# Designing a nanobody against a Vibrio DUF3630 protein

The target is a DUF3630 family protein from Vibrio, or possibly one domain of it. The site considered here is largely helical and draws on several separate stretches of the chain.

Target sequence: MTSPCIVTMDLHRYLAEQERLDSVLDALDSITKEVTEDLLHYNEVRIGSQRWAFDDVLSVAFETEEFCDICKALAQSTTEPERFLAQRTRYQYMIEAAAEALASTLAERIFHLRKHGGYYHD

Starting nanobody (VHH) sequence: EVQLVESGGGLVQPGGSLRLSCAASGFPFSIFYMSWVRQAPGKGLEWIGRINRGGSTLYNPSLQSLVTISRDNSKNTLYLQMNSLRAEDTATYYCARGPGRRRLRDYWGQGTTVTVSS

Here is the predicted structure of the unmutated complex.
């Protein structure tokens, strides 16, 4: 056991804060992954009285011009399989990115709810 | 492809200030949380803070008084302002996509090195 006189109150507080921060970051990452998978599998995510689903993922994706362009290109590529598949790949990437972006936004609220007894304001 | 390129590092005297930049491309920057982390020589990674898509920030409590994170979505650029720099702030500074530390799933840049020395 290390001697208590090597660790000052300020150093002890600093190390405890860094460990707590690491735990928070790990929890946020885990919640983000969990919510991303729920959204991509068309499950609802509920936070208090609010709900979030795949239609919200689409709303996030449509905030970008790139997603609008992908959707137009898909509609225009019905007779050229290579062109269609390339746009499907871009579409899938954008949906996954949008789902992760939304999940990251929600994870902080979910983490807070889990730490503070299960209630969250609308 | 996702790219994050940090810049603005260099040699600075103790007590000085420095602003780091992170140029992002290959993903829809404006909808993502972005983070800064650093690694001092021979040490582990230290999370500095993150900024959400609307500009709201959360910082490592031990660094909160020394750093400010901001973003310019029209330029796809993330910023880290550091003030009152000390020798212990010598590190390689990385930007990352996402609110927390990530390995290969969260893309990190190559880093920019800050050296605080007289």
């Amino acid at each position: 056991m290390t001697s208590p006189c090597i660790v000052t109150m300020d150093l002890h507080r600093y190390l405890a804060e860094q460990e707590r921060l690491d735990s928070v970051l790990d929890a946020l990452d885990s919640i983000t992954k969990e919510v991303t998978e729920d959204l991509l599998h068309y499950n609802e995510v509920r936070i208090g009285s609010q709900r979030w689903a795949f239609d919200d993922v689409l709303s996030v994706a449509f905030e970008t011009e790139e997603f609008c362009d992908i959707c137009k290109a898909l509609a225009q590529s019905t007779t050229e399989p290579e062109r269609f598949l390339a746009q499907r790949t871009r579409y899938q990437y954008m949906i996954e990115a949008a789902a992760e972006a939304l999940a990251s936004t929600l994870a902080e609220r979910i983490f807070h709810l889990r730490k503070h007894g299960g209630y969250y304001h609308d | 492809e996702v790219q994050l390129v940090e810049s603005g590092g260099g040699l600075v005297q103790p007590g000085g200030s420095l602003r780091l930049s992170c140029a992002a491309s290959g993903f829809p920057f404006s909808i993502f949380y972005m983070s800064w982390v650093r690694q001092a020589p021979g040490k582990g990674l230290e999370w500095i803070g993150r900024i959400n898509r609307g500009g709201s920030t959360l910082y490592n409590p031990s660094l909160q008084s020394l750093v400010t994170i901001s973003r310019d979505n029209s330029k796809n650029t993330l910023y880290l302002q550091m003030n009152s720099l000390r020798a212990e702030d010598t590190a390689t500074y990385y930007c990352a996509r996402g609110p927390g530390r990530r390995r290969l799933r969260d893309y990190w840049g190559q880093g920019t090195t800050v050296t605080v020395s007289s």

All structures and binding effects described here are computed, not measured. Residues are numbered sequentially along each chain, without an antibody numbering scheme. Each variant is made from, and compared with, the best design so far, called the parent.

## p.Arg53Asn + p.Gly100Leu

The predicted interface for p.Arg53Asn + p.Gly100Leu is likely worse than the parent's. The binder loses a positive charge in CDR2 and trades a flexible CDR3 glycine for a bulky residue. Neither design is placed reliably on the target, so contacts cannot explain the decline.

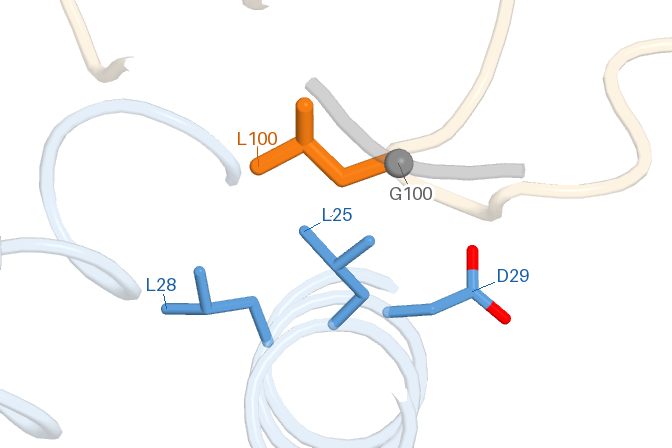
The p.Gly100Leu replacement, with the old residue in gray, the new side chain in orange and target Leu25, Leu28 and Asp29 in blue. In every panel, a dashed line is a polar contact in that particular model; the text follows the consensus of the predictions, so the two can differ.

## p.Arg101Leu

In the prediction, p.Arg101Leu appears to have little effect on binding. Exchanging this CDR3 charge for a hydrophobic side chain leaves the binder's position uncertain, and arginine is retained.

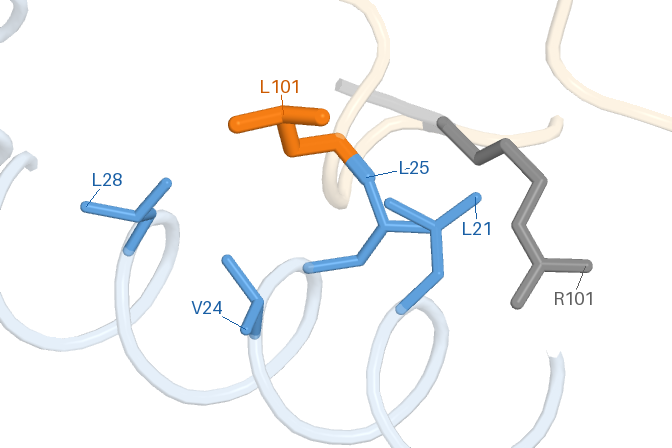
The p.Arg101Leu replacement with target Leu21, Val24, Leu25 and Leu28, the parent overlaid on the variant's pose.

## p.Pro28Leu + p.Phe32His

The computed affinity of p.Pro28Leu + p.Phe32His probably sinks below the parent's. CDR1 gives up proline's backbone constraint and takes a more polar ring in place of phenylalanine. Either could matter, but there is no dependable arrangement to inspect.

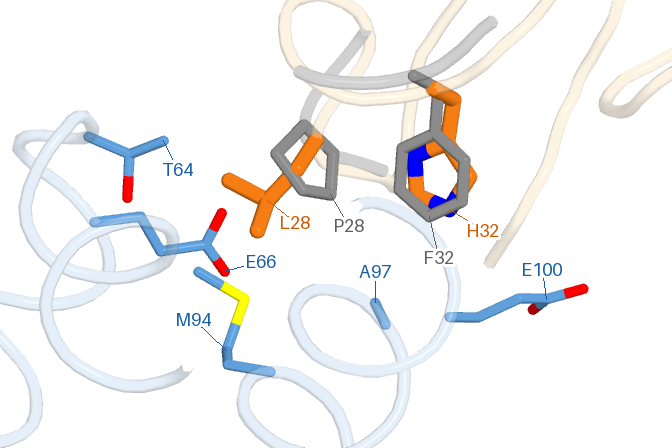
The p.Pro28Leu + p.Phe32His replacements with target Thr64, Glu66, Met94, Ala97 and Glu100.

## p.Arg102Leu

The modelled interface for p.Arg102Leu is likely about as good as the parent's. Removing this CDR3 charge does not settle where the binder sits, and the replacement is not kept.

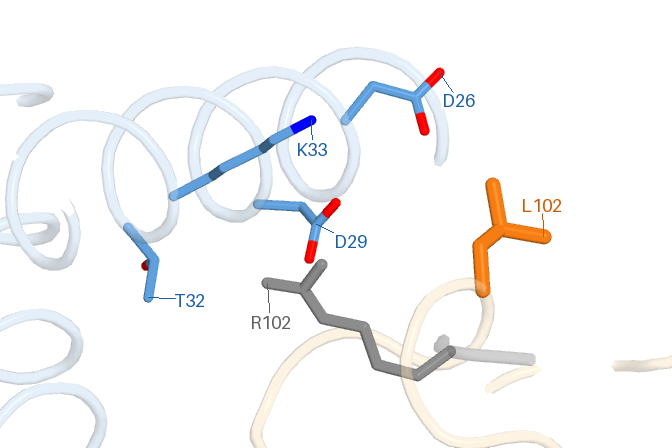
The p.Arg102Leu replacement with target Asp26, Asp29, Thr32 and Lys33.

## p.Arg53Leu + p.Arg101Leu

The pair p.Arg53Leu + p.Arg101Leu appears to impair predicted binding. No contacts can be trusted, but because p.Arg101Leu alone is roughly neutral, suspicion falls on the loss of binder Arg53.

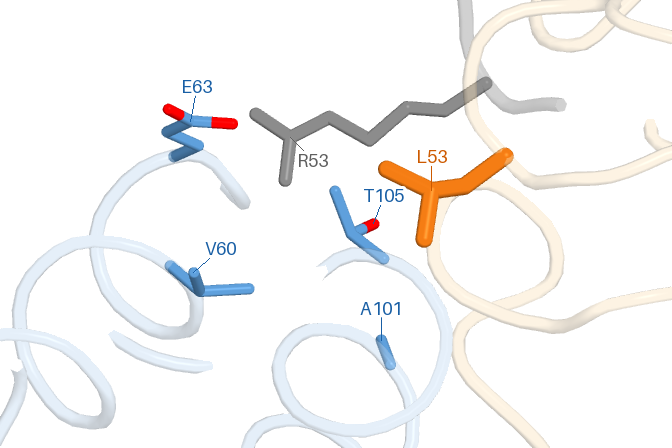
The p.Arg53Leu replacement with target Val60, Glu63, Ala101 and Thr105.

## p.Ile31Met

With p.Ile31Met, expected affinity probably falls below the parent's. This CDR1 side chain stays hydrophobic but becomes unbranched and more flexible. Shape may therefore matter, although the binding geometry remains unresolved.

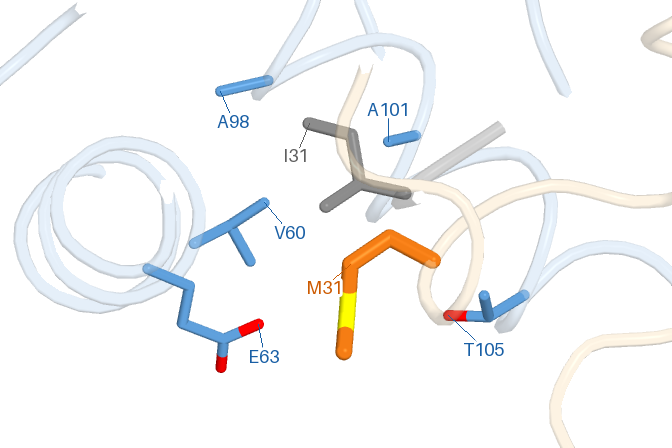
The p.Ile31Met replacement with target Val60, Glu63, Ala98, Ala101 and Thr105.

## p.Tyr33Thr + p.Arg53Asp

The computed interface for p.Tyr33Thr + p.Arg53Asp is likely poorer than the parent's. CDR1 loses an aromatic ring, and a CDR2 charge is reversed. An acidic target might repel the new aspartate, but the complex is too uncertain to show this.

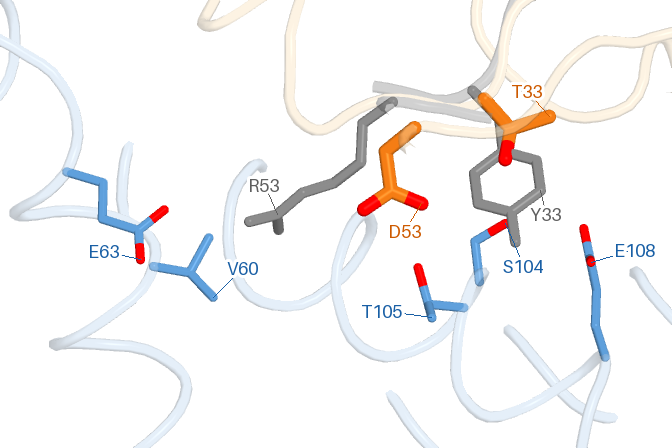
The p.Tyr33Thr + p.Arg53Asp replacements with target Val60, Glu63, Ser104, Thr105 and Glu108.

## p.Ile31Lys + p.Arg53Val

Together, p.Ile31Lys + p.Arg53Val appear to weaken modelled binding. CDR1 gains a positive charge while CDR2 loses one, and the binder still finds no definite position. The starting design remains the parent.

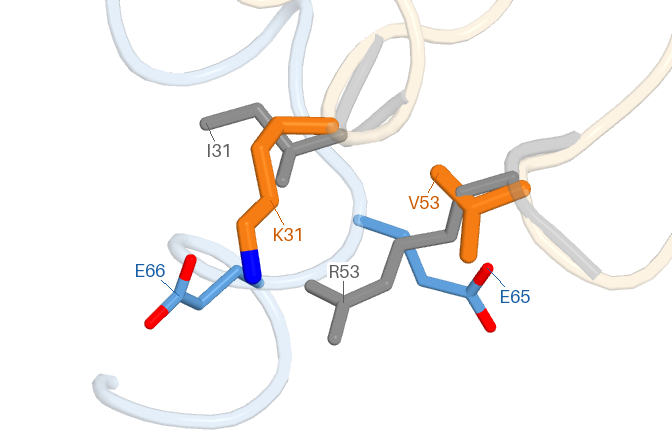
The p.Ile31Lys + p.Arg53Val replacements with target Glu65 and Glu66, the parent overlaid on the variant's pose.

## p.Phe32Leu + p.Tyr33Phe

The predicted affinity of p.Phe32Leu + p.Tyr33Phe probably rises far above the parent's. The binder now takes a well-defined position, with its CDR1 Leu32 against target Ala97 and its Phe33 against target Ser104.

Small side chains such as alanine and serine allow close approach to a helix. Leucine may fit there more easily than a rigid ring, while removing tyrosine's hydroxyl may avoid the cost of burying a polar group. The two effects are not separated, and both replacements enter the new parent.

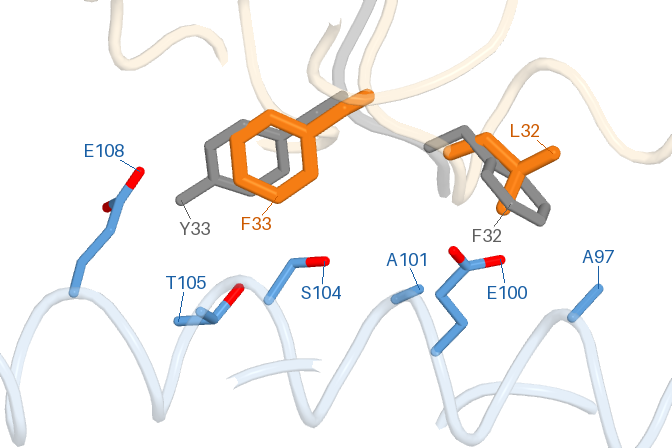
The p.Phe32Leu + p.Tyr33Phe replacements with target Ala97, Glu100, Ala101, Ser104 and Glu108.

## p.Pro28Tyr

The modelled interface for p.Pro28Tyr is likely far worse than the parent's. Binder Pro28, in CDR1, rests against target Tyr93 and Met94, whereas the tyrosine variant has no reliable placement. Proline's compact ring may both fit this hydrophobic patch and hold the loop in shape.

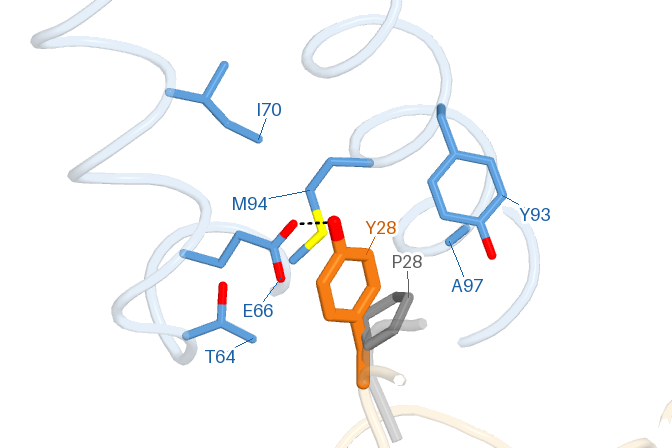
The p.Pro28Tyr replacement with target Thr64, Ile70, Tyr93, Met94 and Ala97.

## p.Leu58Val

The replacement p.Leu58Val appears to impair computed binding. Binder Leu58, in CDR2, only grazes target Leu25 and Leu28, and the shorter valine makes no consistent contact. Binder Ser62 also loses its contact with target Tyr14. New packing of binder Ile31 on target Ala97 and a salt bridge from binder Arg102 to target Asp26 apparently do not compensate.

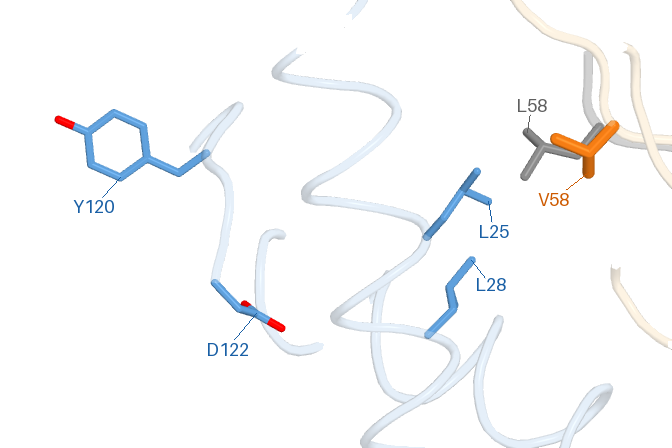
The p.Leu58Val replacement with target Leu25, Leu28, Tyr120 and Asp122.

## p.Arg53His

The expected affinity of p.Arg53His probably drops far below the parent's. Binder Arg53 lies against target Val60 and Glu63 and forms a salt bridge with the latter. With histidine, the complex becomes ill-defined. Being shorter and mostly uncharged at neutral pH, histidine presumably supplies neither the reach nor the charge needed.

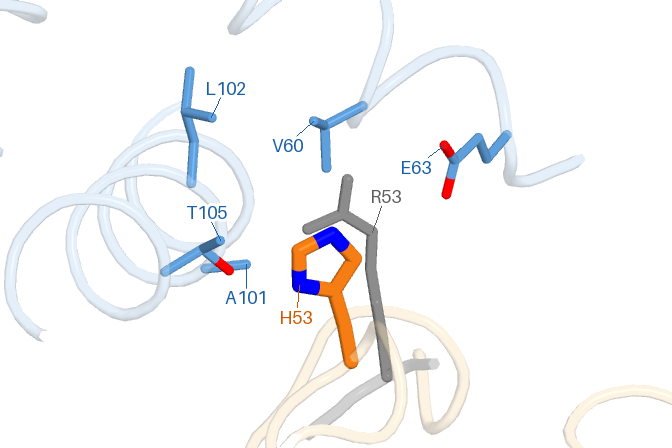
The p.Arg53His replacement with target Val60, Glu63, Ala101, Leu102 and Thr105.

## p.Ile31Leu + p.Leu32Phe

The predicted interface for p.Ile31Leu + p.Leu32Phe is likely worse than the parent's. Binder residue 31 still meets target Thr64 and Ala98 but exchanges Val60 for Ala97, which binder residue 32 touches in both designs. Binder Arg53 loses its packing against target Glu63, although binder Arg103 gains a salt bridge to target Asp29. A looser fit around target Val60 and Glu63 may be responsible, through either replacement.

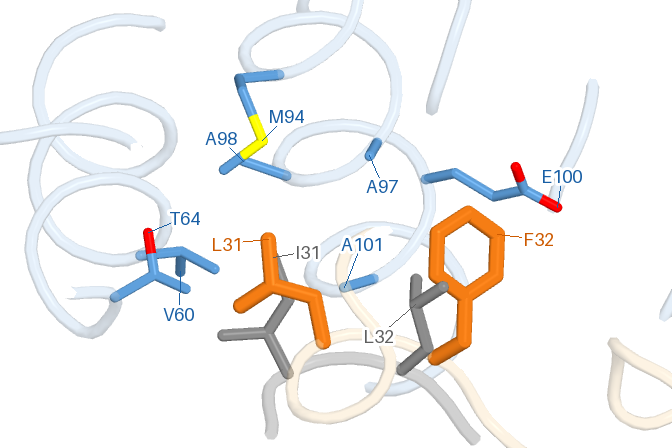
The p.Ile31Leu + p.Leu32Phe replacements with target Val60, Thr64, Ala97 and Ala98.

## p.Leu58Asn

In the prediction, p.Leu58Asn appears to impair binding severely. Asparagine is close to leucine in size but polar, and the binder no longer holds a clear position. The light contact with target Leu25 and Leu28 suggests a preference for a hydrophobic residue, but hardly explains so large a loss.

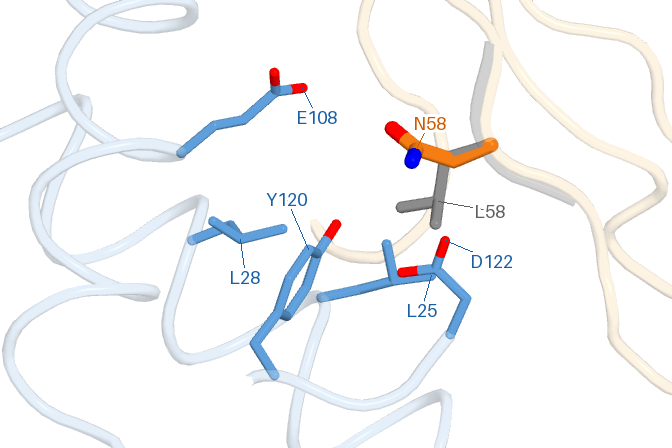
The p.Leu58Asn replacement, overlaid on the parent's pose, with target Leu25, Leu28, Glu108, Tyr120 and Asp122.

## p.Pro28Gly + p.Leu58Arg

The computed affinity of p.Pro28Gly + p.Leu58Arg probably sinks far below the parent's, and the binder's placement becomes uncertain. Glycine removes the ring that meets target Tyr93 and Met94, while arginine puts a charge where leucine brushes target Leu25 and Leu28. Either change could be costly.

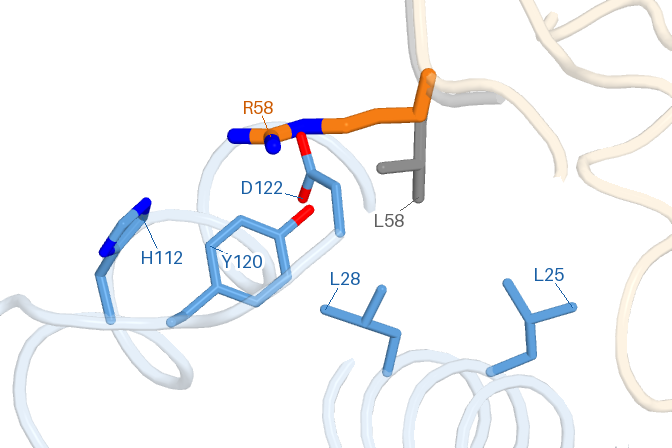
The p.Leu58Arg replacement, overlaid on the parent's pose, with target Leu25, Leu28, His112, Tyr120 and Asp122.

## p.Ser30Gly + p.Leu32Asn

The modelled interface for p.Ser30Gly + p.Leu32Asn is likely much worse than the parent's. In CDR1, residue 30 loses a faint contact with target Thr64, and residue 32 no longer rests on target Ala97. Binder Arg53 loses packing against target Glu63, and binder Arg101 loses its salt bridge to target Asp26. Binder Ile31 and Arg101 do gain contacts with target Ala97 and Leu21, respectively. A polar amide probably suits the alanine surface poorly, though glycine may also loosen the loop.

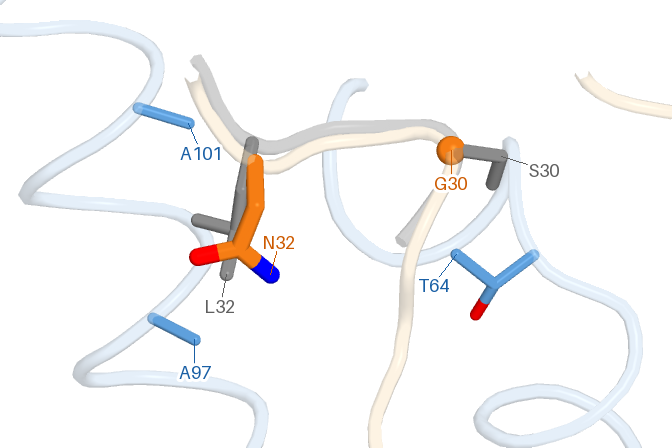
The p.Ser30Gly + p.Leu32Asn replacements with target Thr64, Ala97 and Ala101.

## p.Ile31Phe + p.Phe33Gln

The predicted affinity of p.Ile31Phe + p.Phe33Gln probably stays level with the parent's. Binder Phe31 keeps isoleucine's contacts with target Val60, Thr64 and Ala98 and adds Met94, Ala97 and Ala101. Binder Gln33 still meets target Ser104.

The binder also shifts. Its Arg53 and Leu58 pack against target Ala101 and Leu25, respectively, and its Ser56 forms a hydrogen bond to target Glu108. Meanwhile its Pro28 and Leu32 lose their packing on target Met94 and Ala97, and its Glu46 loses a hydrogen bond to target Tyr14. Gains and losses seem to cancel, and the parent is retained.

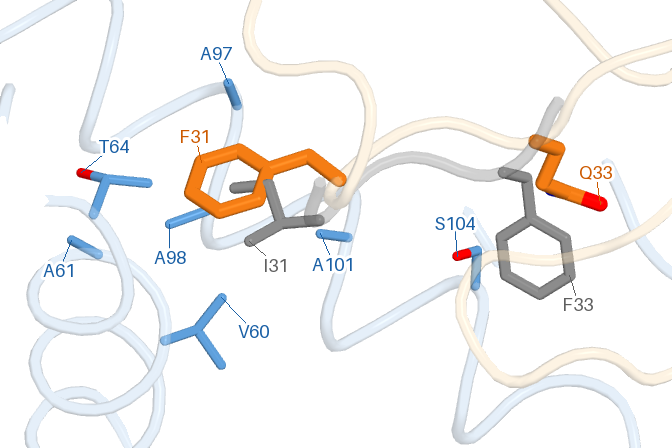
The p.Ile31Phe + p.Phe33Gln replacements with target Val60, Thr64, Ala97, Ala98, Ala101 and Ser104.

## p.Pro99Ile

The replacement p.Pro99Ile appears to improve modelled binding greatly. Binder Pro99, in CDR3, only skims target Ser104, whereas isoleucine packs against target Leu28. Covering this hydrophobic side chain plausibly helps, and removing proline's constraint may let the loop adjust.

Binder Pro28, Ile31 and Leu32 also gain contacts with target Ala97, Ala101 and Glu100, respectively. Binder Pro28 leaves target Tyr93, and binder Arg53 loses packing against target Glu63 while keeping the salt bridge. The replacement is carried forward.

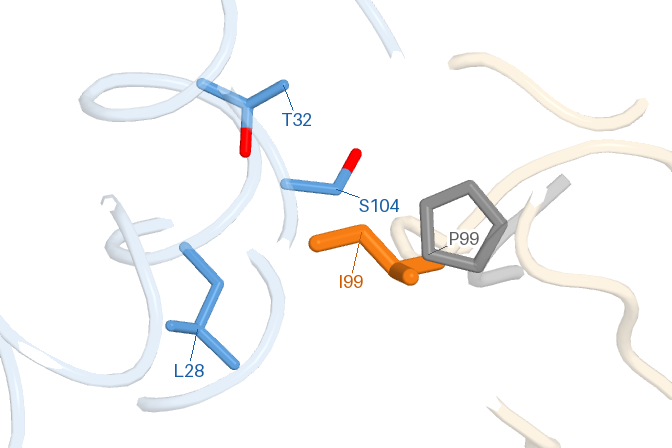
The p.Pro99Ile replacement with target Leu28, Thr32 and Ser104.

## p.Phe32Leu + p.Tyr33Phe + p.Pro99Ile

The best design overall carries p.Phe32Leu + p.Tyr33Phe + p.Pro99Ile. It is predicted to bind far better than the starting nanobody, and its interface is modelled with confidence.

Final sequence: EVQLVESGGGLVQPGGSLRLSCAASGFPFSILFMSWVRQAPGKGLEWIGRINRGGSTLYNPSLQSLVTISRDNSKNTLYLQMNSLRAEDTATYYCARGIGRRRLRDYWGQGTTVTVSS

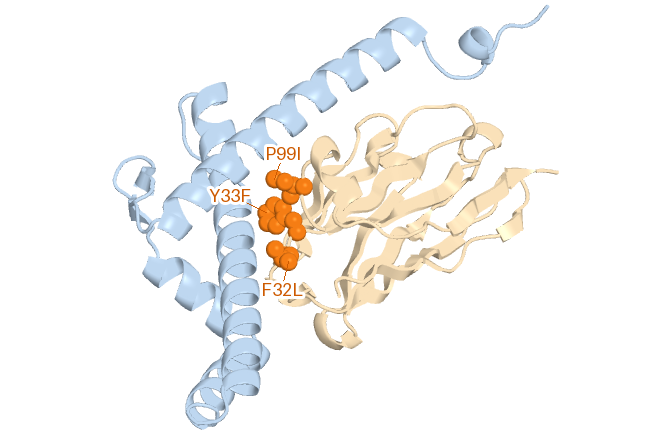
The whole complex, with the target in pale blue, the binder in pale orange and the side chains from p.Phe32Leu + p.Tyr33Phe + p.Pro99Ile as orange spheres.

## What the target wants from a binder

The predictions favor compact hydrophobic residues in CDR1. Binder Pro28, Ile31 and Leu32 together cover target Val60, Met94, Ala97, Ala98 and Ala101. Binder Phe33 meets target Ser104 and Glu108, although glutamine is tolerated there alongside phenylalanine at binder position 31. Near target Leu28, aliphatic side chains are favored: isoleucine at binder position 99 and leucine at 58.

Positive charges complement the target's acidic residues. Binder Arg53, paired with target Glu63, has the strongest support, since every variant that replaces it fares worse. Binder Arg50, Arg97, Arg101, Arg102 and Arg103 form salt bridges with target Glu108, Glu100, Asp22, Asp26 and Asp29, respectively. Their individual worth is less clear, as leucine at binder position 101 or 102 is roughly neutral in the starting design.

The framework also takes part, though no variant tests it. Binder Trp47 covers target Leu21 and Leu25, and binder Glu46 and Asn60 form hydrogen bonds to target Tyr14 and Gln18.

The predictions argue against replacing binder Pro28 or Arg53, and against shortening binder Leu58 or making it polar. With less certainty, because the evidence comes from paired replacements, they also disfavor polar or charged side chains at binder positions 31 and 32.